Engineer: Two sequences to work from. The target is a DUF2018 domain-containing protein from Campylobacter, and the sequence may be only one domain of it.
Target: MDIFESSPRQKFFDIIFNANQNIVETEIENLLIEFVHLKKTLKDKELTISNLDNEAIQDELNDIFIQLSSNILSNSE
The binder is a nanobody, numbered sequentially along the chain.
Starting design: QVQLQESGGGLVQSGGSLRLSCAASRNTSSIFVMGWYRQAPGNQRELVASILYGVGTDYVDSVKGRFTISRDIAENTVYLQMNSLNPEDTAVYYCKGAEPGRDGNIHYWGKGTQVTVSS

Structure prediction before any mutation:
Amino acid sequence: MDIFESSPRQKFFDIIFNANQNIVETEIENLLIEFVHLKKTLKDKELTISNLDNEAIQDELNDIFIQLSSNILSNSE
Amino acid sequence: QVQLQESGGGLVQSGGSLRLSCAASRNTSSIFVMGWYRQAPGNQRELVASILYGVGTDYVDSVKGRFTISRDIAENTVYLQMNSLNPEDTAVYYCKGAEPGRDGNIHYWGKGTQVTVSS
């Protein structure tokens, strides 16, 4: 596979399926814990979620894919 | 729009060393993969080394143990340390980067720097 052609999404899923299980579990749990904090904060403040447009969602997802991939790779060394 | 500029090429004797640099025109945090290609006359351009997210390195077999790719995100620069050079390493070396775009990755190429290894 050409390393320059695959997307951040494609690289992320390839990495998590081939990385050390404990490292992957830790990174995923950290993300879920952050999500729990966000949900509780929204509930306590009685805020609702606004919709983002599709382009903004993809930009944010790419950033998350890159961040999580980098964390997993850094901890695998 | 990113412009990549290579430097550090030149003439070196067999067994010698060179360090190539590839400087980017702006902050490169969105460029998630960078690498070095080389092309000798009459040959296709080949990937020599790549670095993913600043940490995941890979090399073509012919340069493993001799070449080291690294990235300094703060300086927006990627390096290729080339040790134990031999005449077969003679080529124009090109820097490449990619960042996410709407319809796949956006690719950036440098203009190249000549490396010549004399026997």
Where does the binder sit?

Analyst: Against a loop and the helices beside it. Every structure and every binding outcome we discuss is a computer prediction, and none has been measured. In the starting model, the binder's V33, Y37, K96, A98 and H107 gather around target F4, with V33 also touching I3. The side chains of N105 and H107 H-bond to the backbone of that loop. On the helices, binder F32 meets P8, K11 and I66, P100 meets P8 and N62, and L52, Y53 and V55 lie along a stripe that includes I66 and L73.

Engineer: Take S50I first. What does S50 do, and what follows from the mutation?

Analyst: S50 is in CDR2, where it only grazes the target's I3. Predicted binding is sharply reduced, so the starting design remains the current lead. The model no longer places I50 against the target with any confidence. A likely reason is size: isoleucine is much bulkier than serine, and there may be little room beside I3.

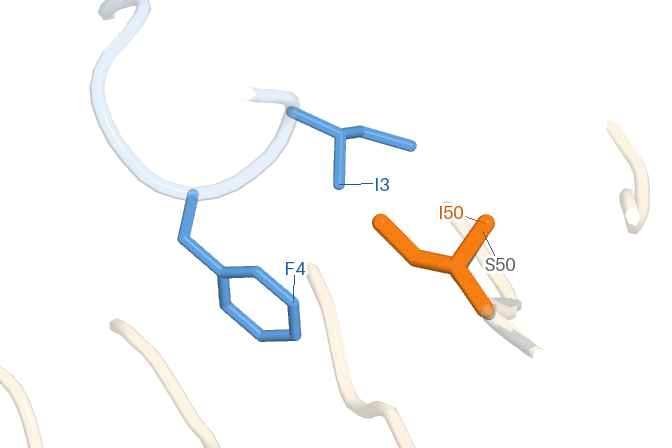
S50I laid onto the earlier design's pose, with the old side chain in gray, the new one in orange and target residues I3 and F4 in blue. In every panel, a dashed line is a polar contact in that particular model; the description keeps to bonds found in a majority of the models.

Engineer: Next, three mutations together: V33A in CDR1, G56L in CDR2 and P100S in CDR3. V33 rests on I3 and F4, P100 on P8 and N62, and G56 has no steady contact.

Analyst: The calculation disfavors the set, and the current lead stands. None of the three new residues has a dependable position at the interface. V33A and P100S both trim nonpolar surface that was touching the target, which may contribute, but the variant can't say which mutation matters.

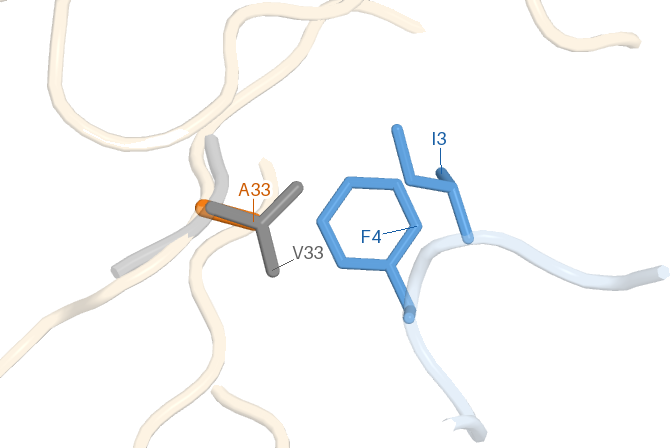
V33A laid onto the earlier design's pose, with target residues I3 and F4.

Engineer: Now Y53F. Y53 is in CDR2 and touches I66, S69, S70 and L73. The mutation removes only a hydroxyl.

Analyst: The modelled interface improves, and Y53F is carried forward in the new current lead. F53 keeps all the old contacts, adds K11 and I15, and its backbone H-bonds to S70. In exchange, F32 lets go of K11 and L52 of L73. The probable reason is polarity: a ring without a hydroxyl is better suited to a patch containing I15, I66 and L73.

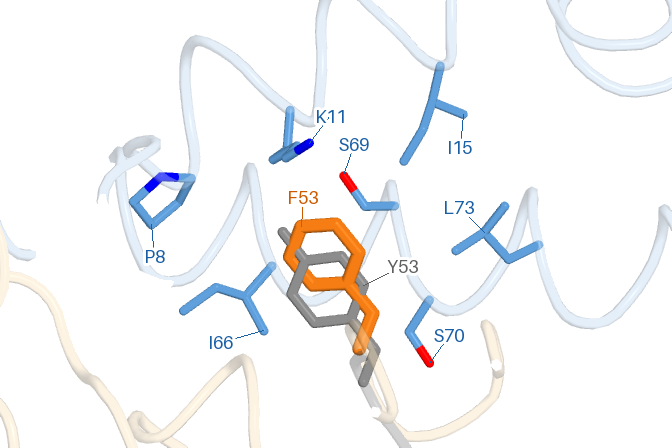
Y53F, with target residues P8, K11, I15, I66, S69, S70 and L73.

Engineer: On that lead, K96M. K96 is a CDR3 residue lying against F4. What does methionine do there?

Analyst: Predicted binding is reduced, and lysine stays. The contacts don't explain why. M96 still lies against F4, L47 joins it there, N105 gains an H-bond to the backbone of E5, and H107 gains one to E5. On contacts alone, the variant looks no poorer than the lead.

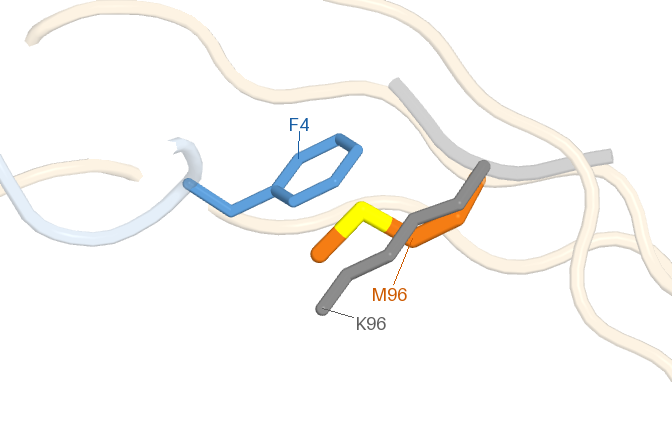
K96M, with target residue F4.

Engineer: F32S, then. In the current lead, F32 of CDR1 sits against S7, P8 and I66.

Analyst: The predicted effect is strongly negative, so F32 is kept. S32 has no reliable placement on the target. Serine is small and polar, and it probably can't replace the broad nonpolar surface that phenylalanine offers P8 and I66.

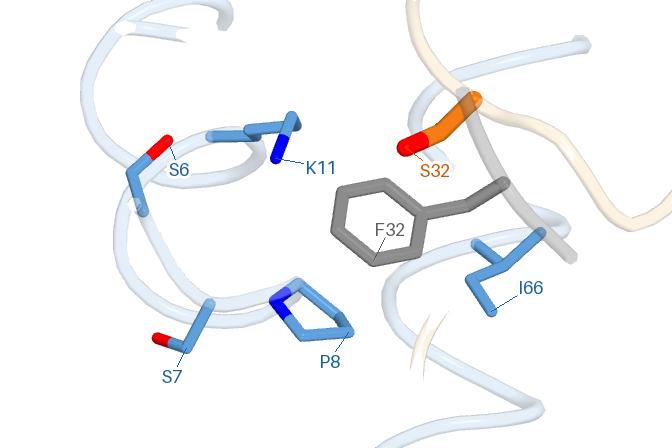
F32S, with target residues S6, S7, P8, K11 and I66.

Engineer: Three CDR3 mutations at once: R102Y, N105E and H107Y. What are the original residues doing?

Analyst: R102 lies along target E55 and forms a salt bridge with it. The side chain of N105 H-bonds to the backbone of F4 and S6, and that of H107 H-bonds to the backbone of F4 while also touching its ring. With all three replaced, the modelled interface deteriorates badly, and the lead is unchanged. No trustworthy contacts remain to compare. Losing the positive charge opposite E55 is a plausible cost, but the three effects can't be separated.

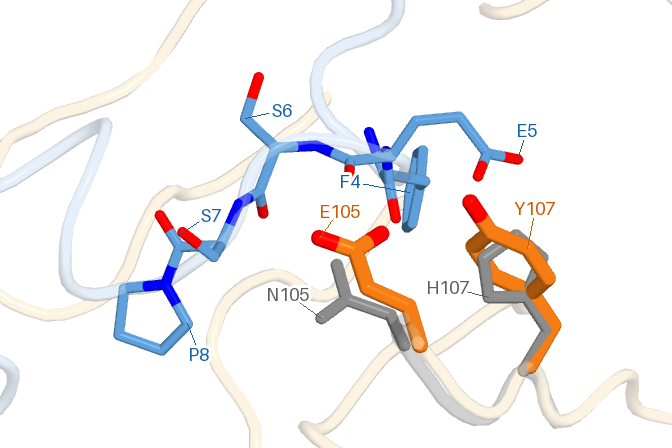
N105E and H107Y laid onto the earlier design's pose, with target residues F4, E5, S6, S7 and P8.

Engineer: M34R puts a charge in CDR1. Does M34 touch anything?

Analyst: It only brushes F4. The calculation strongly disfavors the mutation, and M34 stays. R34 can't be placed confidently at the interface. The likely problem is charge: arginine brings a long, charged group to a spot beside a nonpolar phenylalanine, with no acidic partner seen for M34 to suggest one.

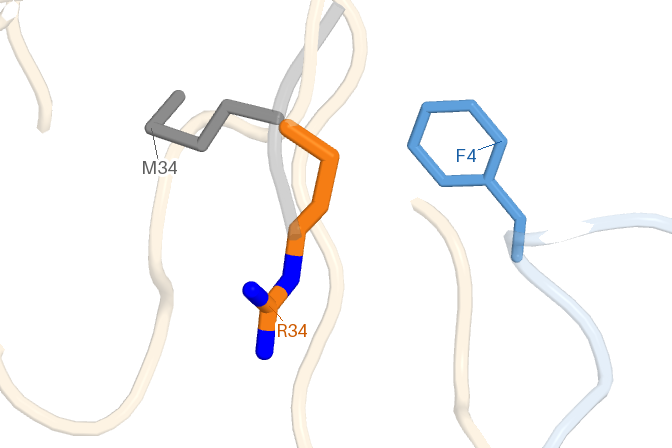
M34R laid onto the earlier design's pose, with target residue F4.

Engineer: Back to position 53, with F53L. The phenylalanine now covers K11, I15, I66, S69, S70 and L73, and its backbone H-bonds to S70. Leucine is also nonpolar.

Analyst: Predicted binding is reduced, so F53 remains. The model doesn't settle on a pose for L53. Since leucine is nonpolar too, the likely loss is the wide, flat aromatic ring, which reaches across more of this patch.

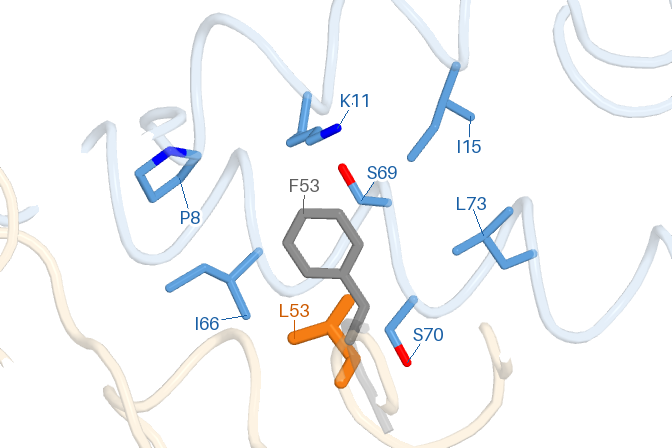
F53L laid onto the earlier design's pose, with target residues P8, K11, I15, I66, S69, S70 and L73.

Engineer: L52I is subtler still. L52 touches I3 and K11 from CDR2, and isoleucine has the same atoms in a different arrangement.

Analyst: Even so, the predicted effect is strongly negative, and L52 stays in the lead. I52 gets no confident placement. Size and polarity hardly change, so side-chain shape is the likely issue: isoleucine branches closer to the backbone than leucine does.

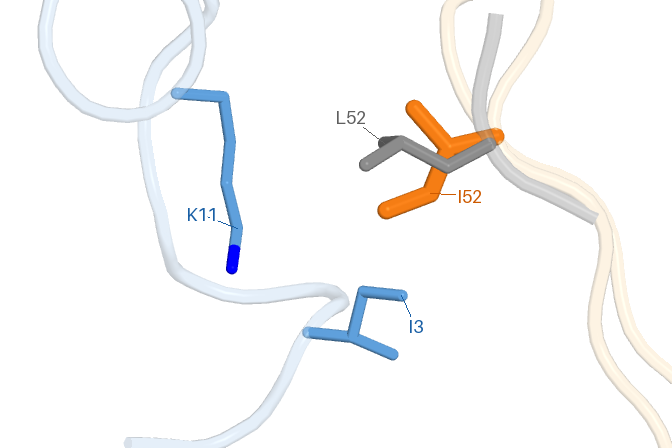
L52I laid onto the earlier design's pose, with target residues I3 and K11.

Engineer: Position 100 again, this time alone: P100I. The proline rests on P8 and N62.

Analyst: This one is strongly disfavored by the calculation, and P100 is retained. I100 has no dependable contacts. More nonpolar bulk evidently doesn't help in the model, so proline's compact, rigid shape may be what suits this spot.

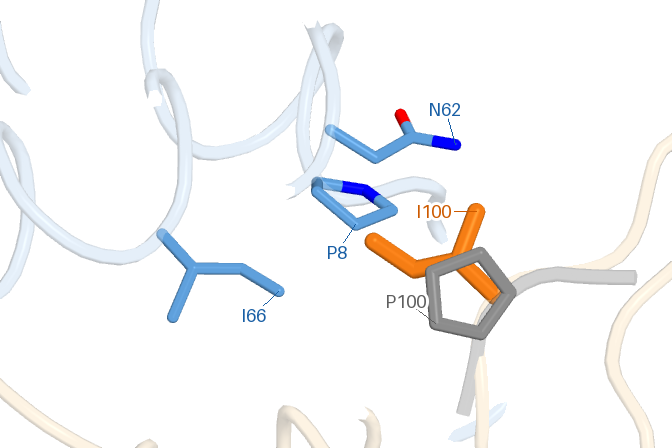
P100I laid onto the earlier design's pose, with target residues P8, N62 and I66.

Engineer: Another trio: L52M and F53M in CDR2, with K96R in CDR3. L52 touches I3 and K11, F53 covers the patch from K11 to L73, and K96 lies on F4.

Analyst: Predicted binding falls steeply, and the current lead holds. None of the three new side chains is confidently placed. Methionine at 53 gives up the aromatic ring, as leucine did, which may be part of the cause. The shares of L52M and K96R stay unknown.

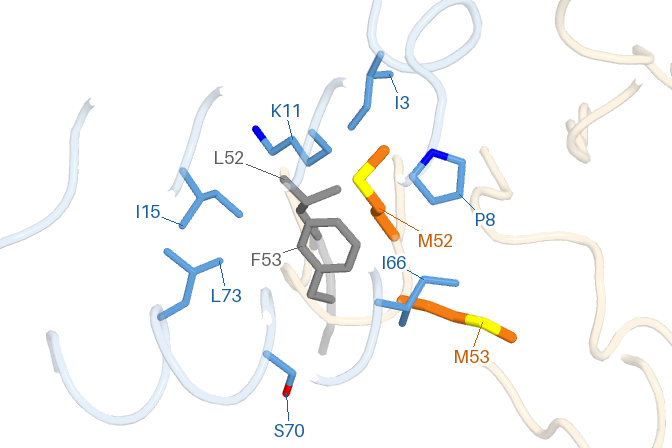
F53M and L52M, with target residues I3, P8, K11, I15, I66, S70 and L73.

Engineer: P100L, then, against the same proline contacts with P8 and N62. Leucine is flexible where isoleucine is branched.

Analyst: The modelled interface deteriorates, though less severely than with P100I. Proline is kept. L100 finds no settled position either, which again fits the idea that a larger, more flexible side chain is a poor substitute for proline here.

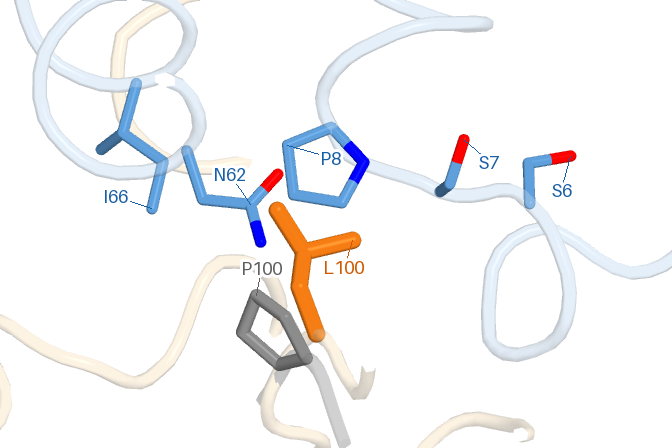
P100L laid onto the earlier design's pose, with target residues S6, S7, P8, N62 and I66.

Engineer: S30R is in CDR1. What is S30 doing in the current lead?

Analyst: Very little, just grazing I66. With arginine there, predicted binding is improved, and S30R joins Y53F in the new current lead. R30 lies along D59, H-bonds to its backbone, and forms salt bridges with both D59 and D63. F32 also regains K11, and N105 adds an H-bond to the backbone of E5. The likely reason is charge: a positive side chain meets two acidic ones.

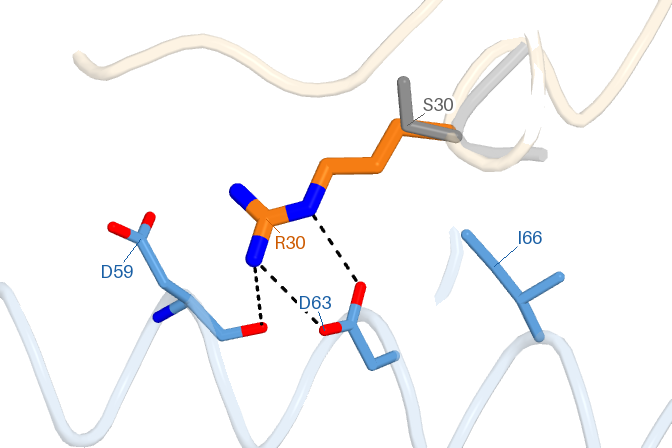
S30R, with target residues D59, D63 and I66.

Engineer: D103P is a CDR3 mutation at a residue with no steady target contact. Does it register at all?

Analyst: It does. Predicted binding is sharply reduced, and D103 stays for now. P103 isn't confidently placed, and because D103 wasn't touching the target, the contacts offer no explanation.

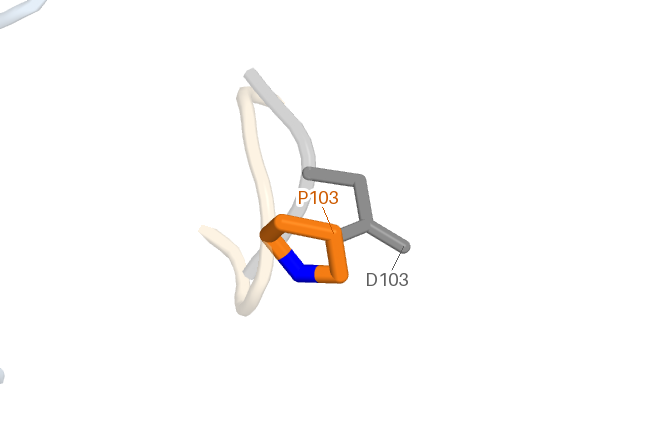
D103P, with no target residue close enough to be drawn.

Engineer: A mixed set: S29Y and F32I in CDR1, R102G in CDR3. S29 grazes I66, F32 covers S7, P8, K11 and I66, and R102 pairs with E55.

Analyst: The set is strongly disfavored by the calculation, leaving the lead as it was. The replacements have no reliable contacts. F32I loses an aromatic ring and R102G loses a charge, and either could hurt, but nothing here isolates them or S29Y.

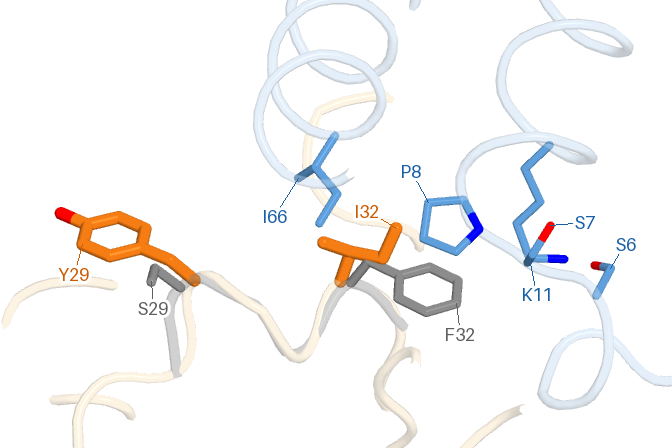
F32I and S29Y laid onto the earlier design's pose, with target residues S6, S7, P8, K11 and I66.

Engineer: And G35D, G97R and R102K together? The two glycines, in CDR1 and CDR3, only graze F4, and R102 still has its salt bridge with E55.

Analyst: The predicted effect is strongly negative, and all three original residues are kept. The model gives no firm pose for the new ones. R102K at least preserves the positive charge, whereas G35D and G97R put charged side chains where glycines sat near nonpolar F4. That may be the trouble, although the variant doesn't prove it.

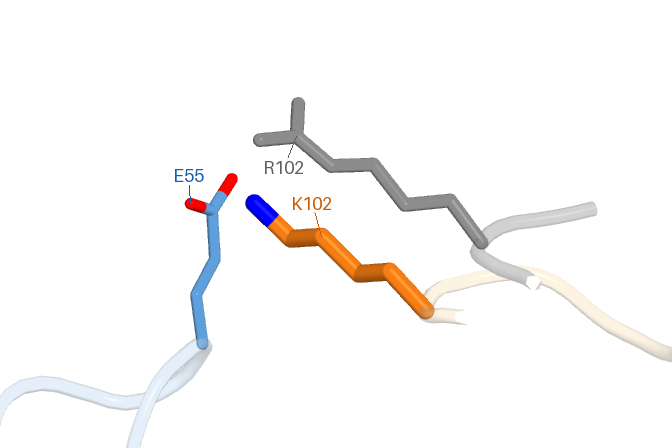
R102K laid onto the earlier design's pose, with target residue E55.

Engineer: E99R reverses a charge in CDR3. E99 has no steady contact with the target.

Analyst: Predicted binding is essentially unchanged, so the lead keeps E99. R99 makes no steady contact either, which probably explains why the swap matters so little. H107 does stop touching the ring of F4, with no clear effect on the prediction.

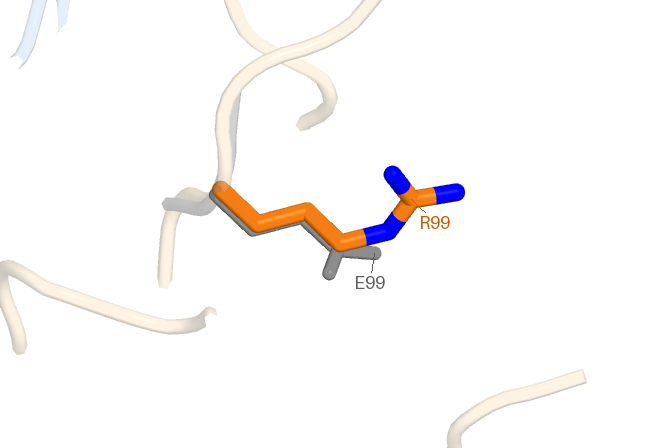
E99R, with no target residue close enough to be drawn.

Engineer: One more trio: G56R and D58T in CDR2, plus D103P again. G56 grazes L73, and neither D58 nor D103 has a steady contact.

Analyst: The calculation favors this combination, and all three mutations enter the current lead. R56 now lies against L73, and V55 reaches S74 as well. T58 and P103 still make no steady contact, and R102 loses its salt bridge with E55. The longer side chain at 56 plausibly helps by covering L73, but credit can't be assigned. D103P was unfavorable alone, so its effect seems to depend on its companions, in a way the contacts don't explain.

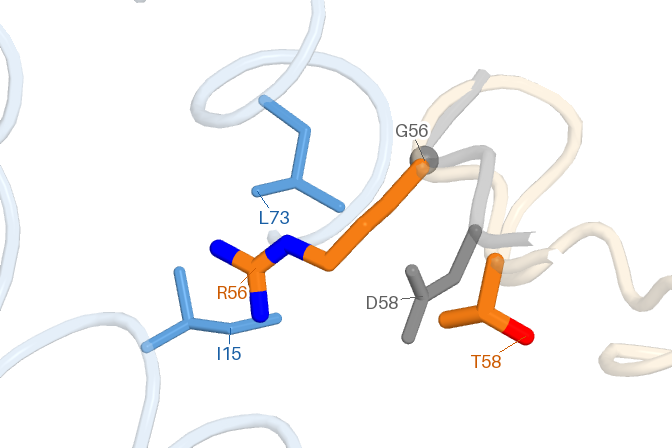
G56R and D58T, with target residues I15 and L73.

Engineer: Which design is the best overall, and how does it compare with the start?

Analyst: It is this lead, carrying S30R, Y53F, G56R, D58T and D103P. Its predicted binding is far better than the starting design's, though the modelled interface earns only moderate confidence. In it, R102 still lies along E55 and H-bonds to its backbone, while its salt bridge is now with D59.
Best design: QVQLQESGGGLVQSGGSLRLSCAASRNTSRIFVMGWYRQAPGNQRELVASILFGVRTTYVDSVKGRFTISRDIAENTVYLQMNSLNPEDTAVYYCKGAEPGRPGNIHYWGKGTQVTVSS

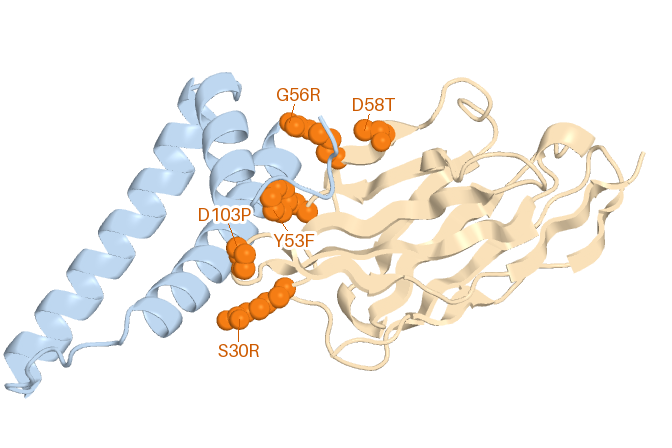
The whole final complex, with the target in pale blue, the binder in pale orange and the side chains that differ from the start as orange spheres.

Engineer: So what does this target want from a binder?

Analyst: The predictions favor a nonpolar core with positive charge at its edge. Position 53 carries much of that core and wants an aromatic ring without a hydroxyl: phenylalanine is preferred to tyrosine and leucine, and methionine fared badly in a combination. Position 32 also favors phenylalanine over serine; isoleucine was tried only alongside other mutations. Leucine suits 52 better than isoleucine, and proline suits 100 better than isoleucine or leucine.

At the acidic edge, arginine at 30 is well supported, because it was tested alone and meets D59 and D63. Arginine at 102 makes sensible contacts with E55 and D59, but its replacements always came in groups, so its own importance is unproven. The same caution covers arginine at 56, which touches L73.

Around the F4 loop, keep lysine at 96 in preference to methionine, even though the contacts don't say why. N105 and H107 offer side-chain H-bonds to the loop's backbone, and the one variant that replaced them did poorly, with R102 changed too. V33 touches I3 and F4, but its separate value is untested.

As for what to avoid, the predictions speak against bulk at 50 and a positive charge at 34. Position 99 tolerates a reversed charge. Position 103 is the reminder to retest: proline there is disfavored alone, yet it is part of the best predicted design.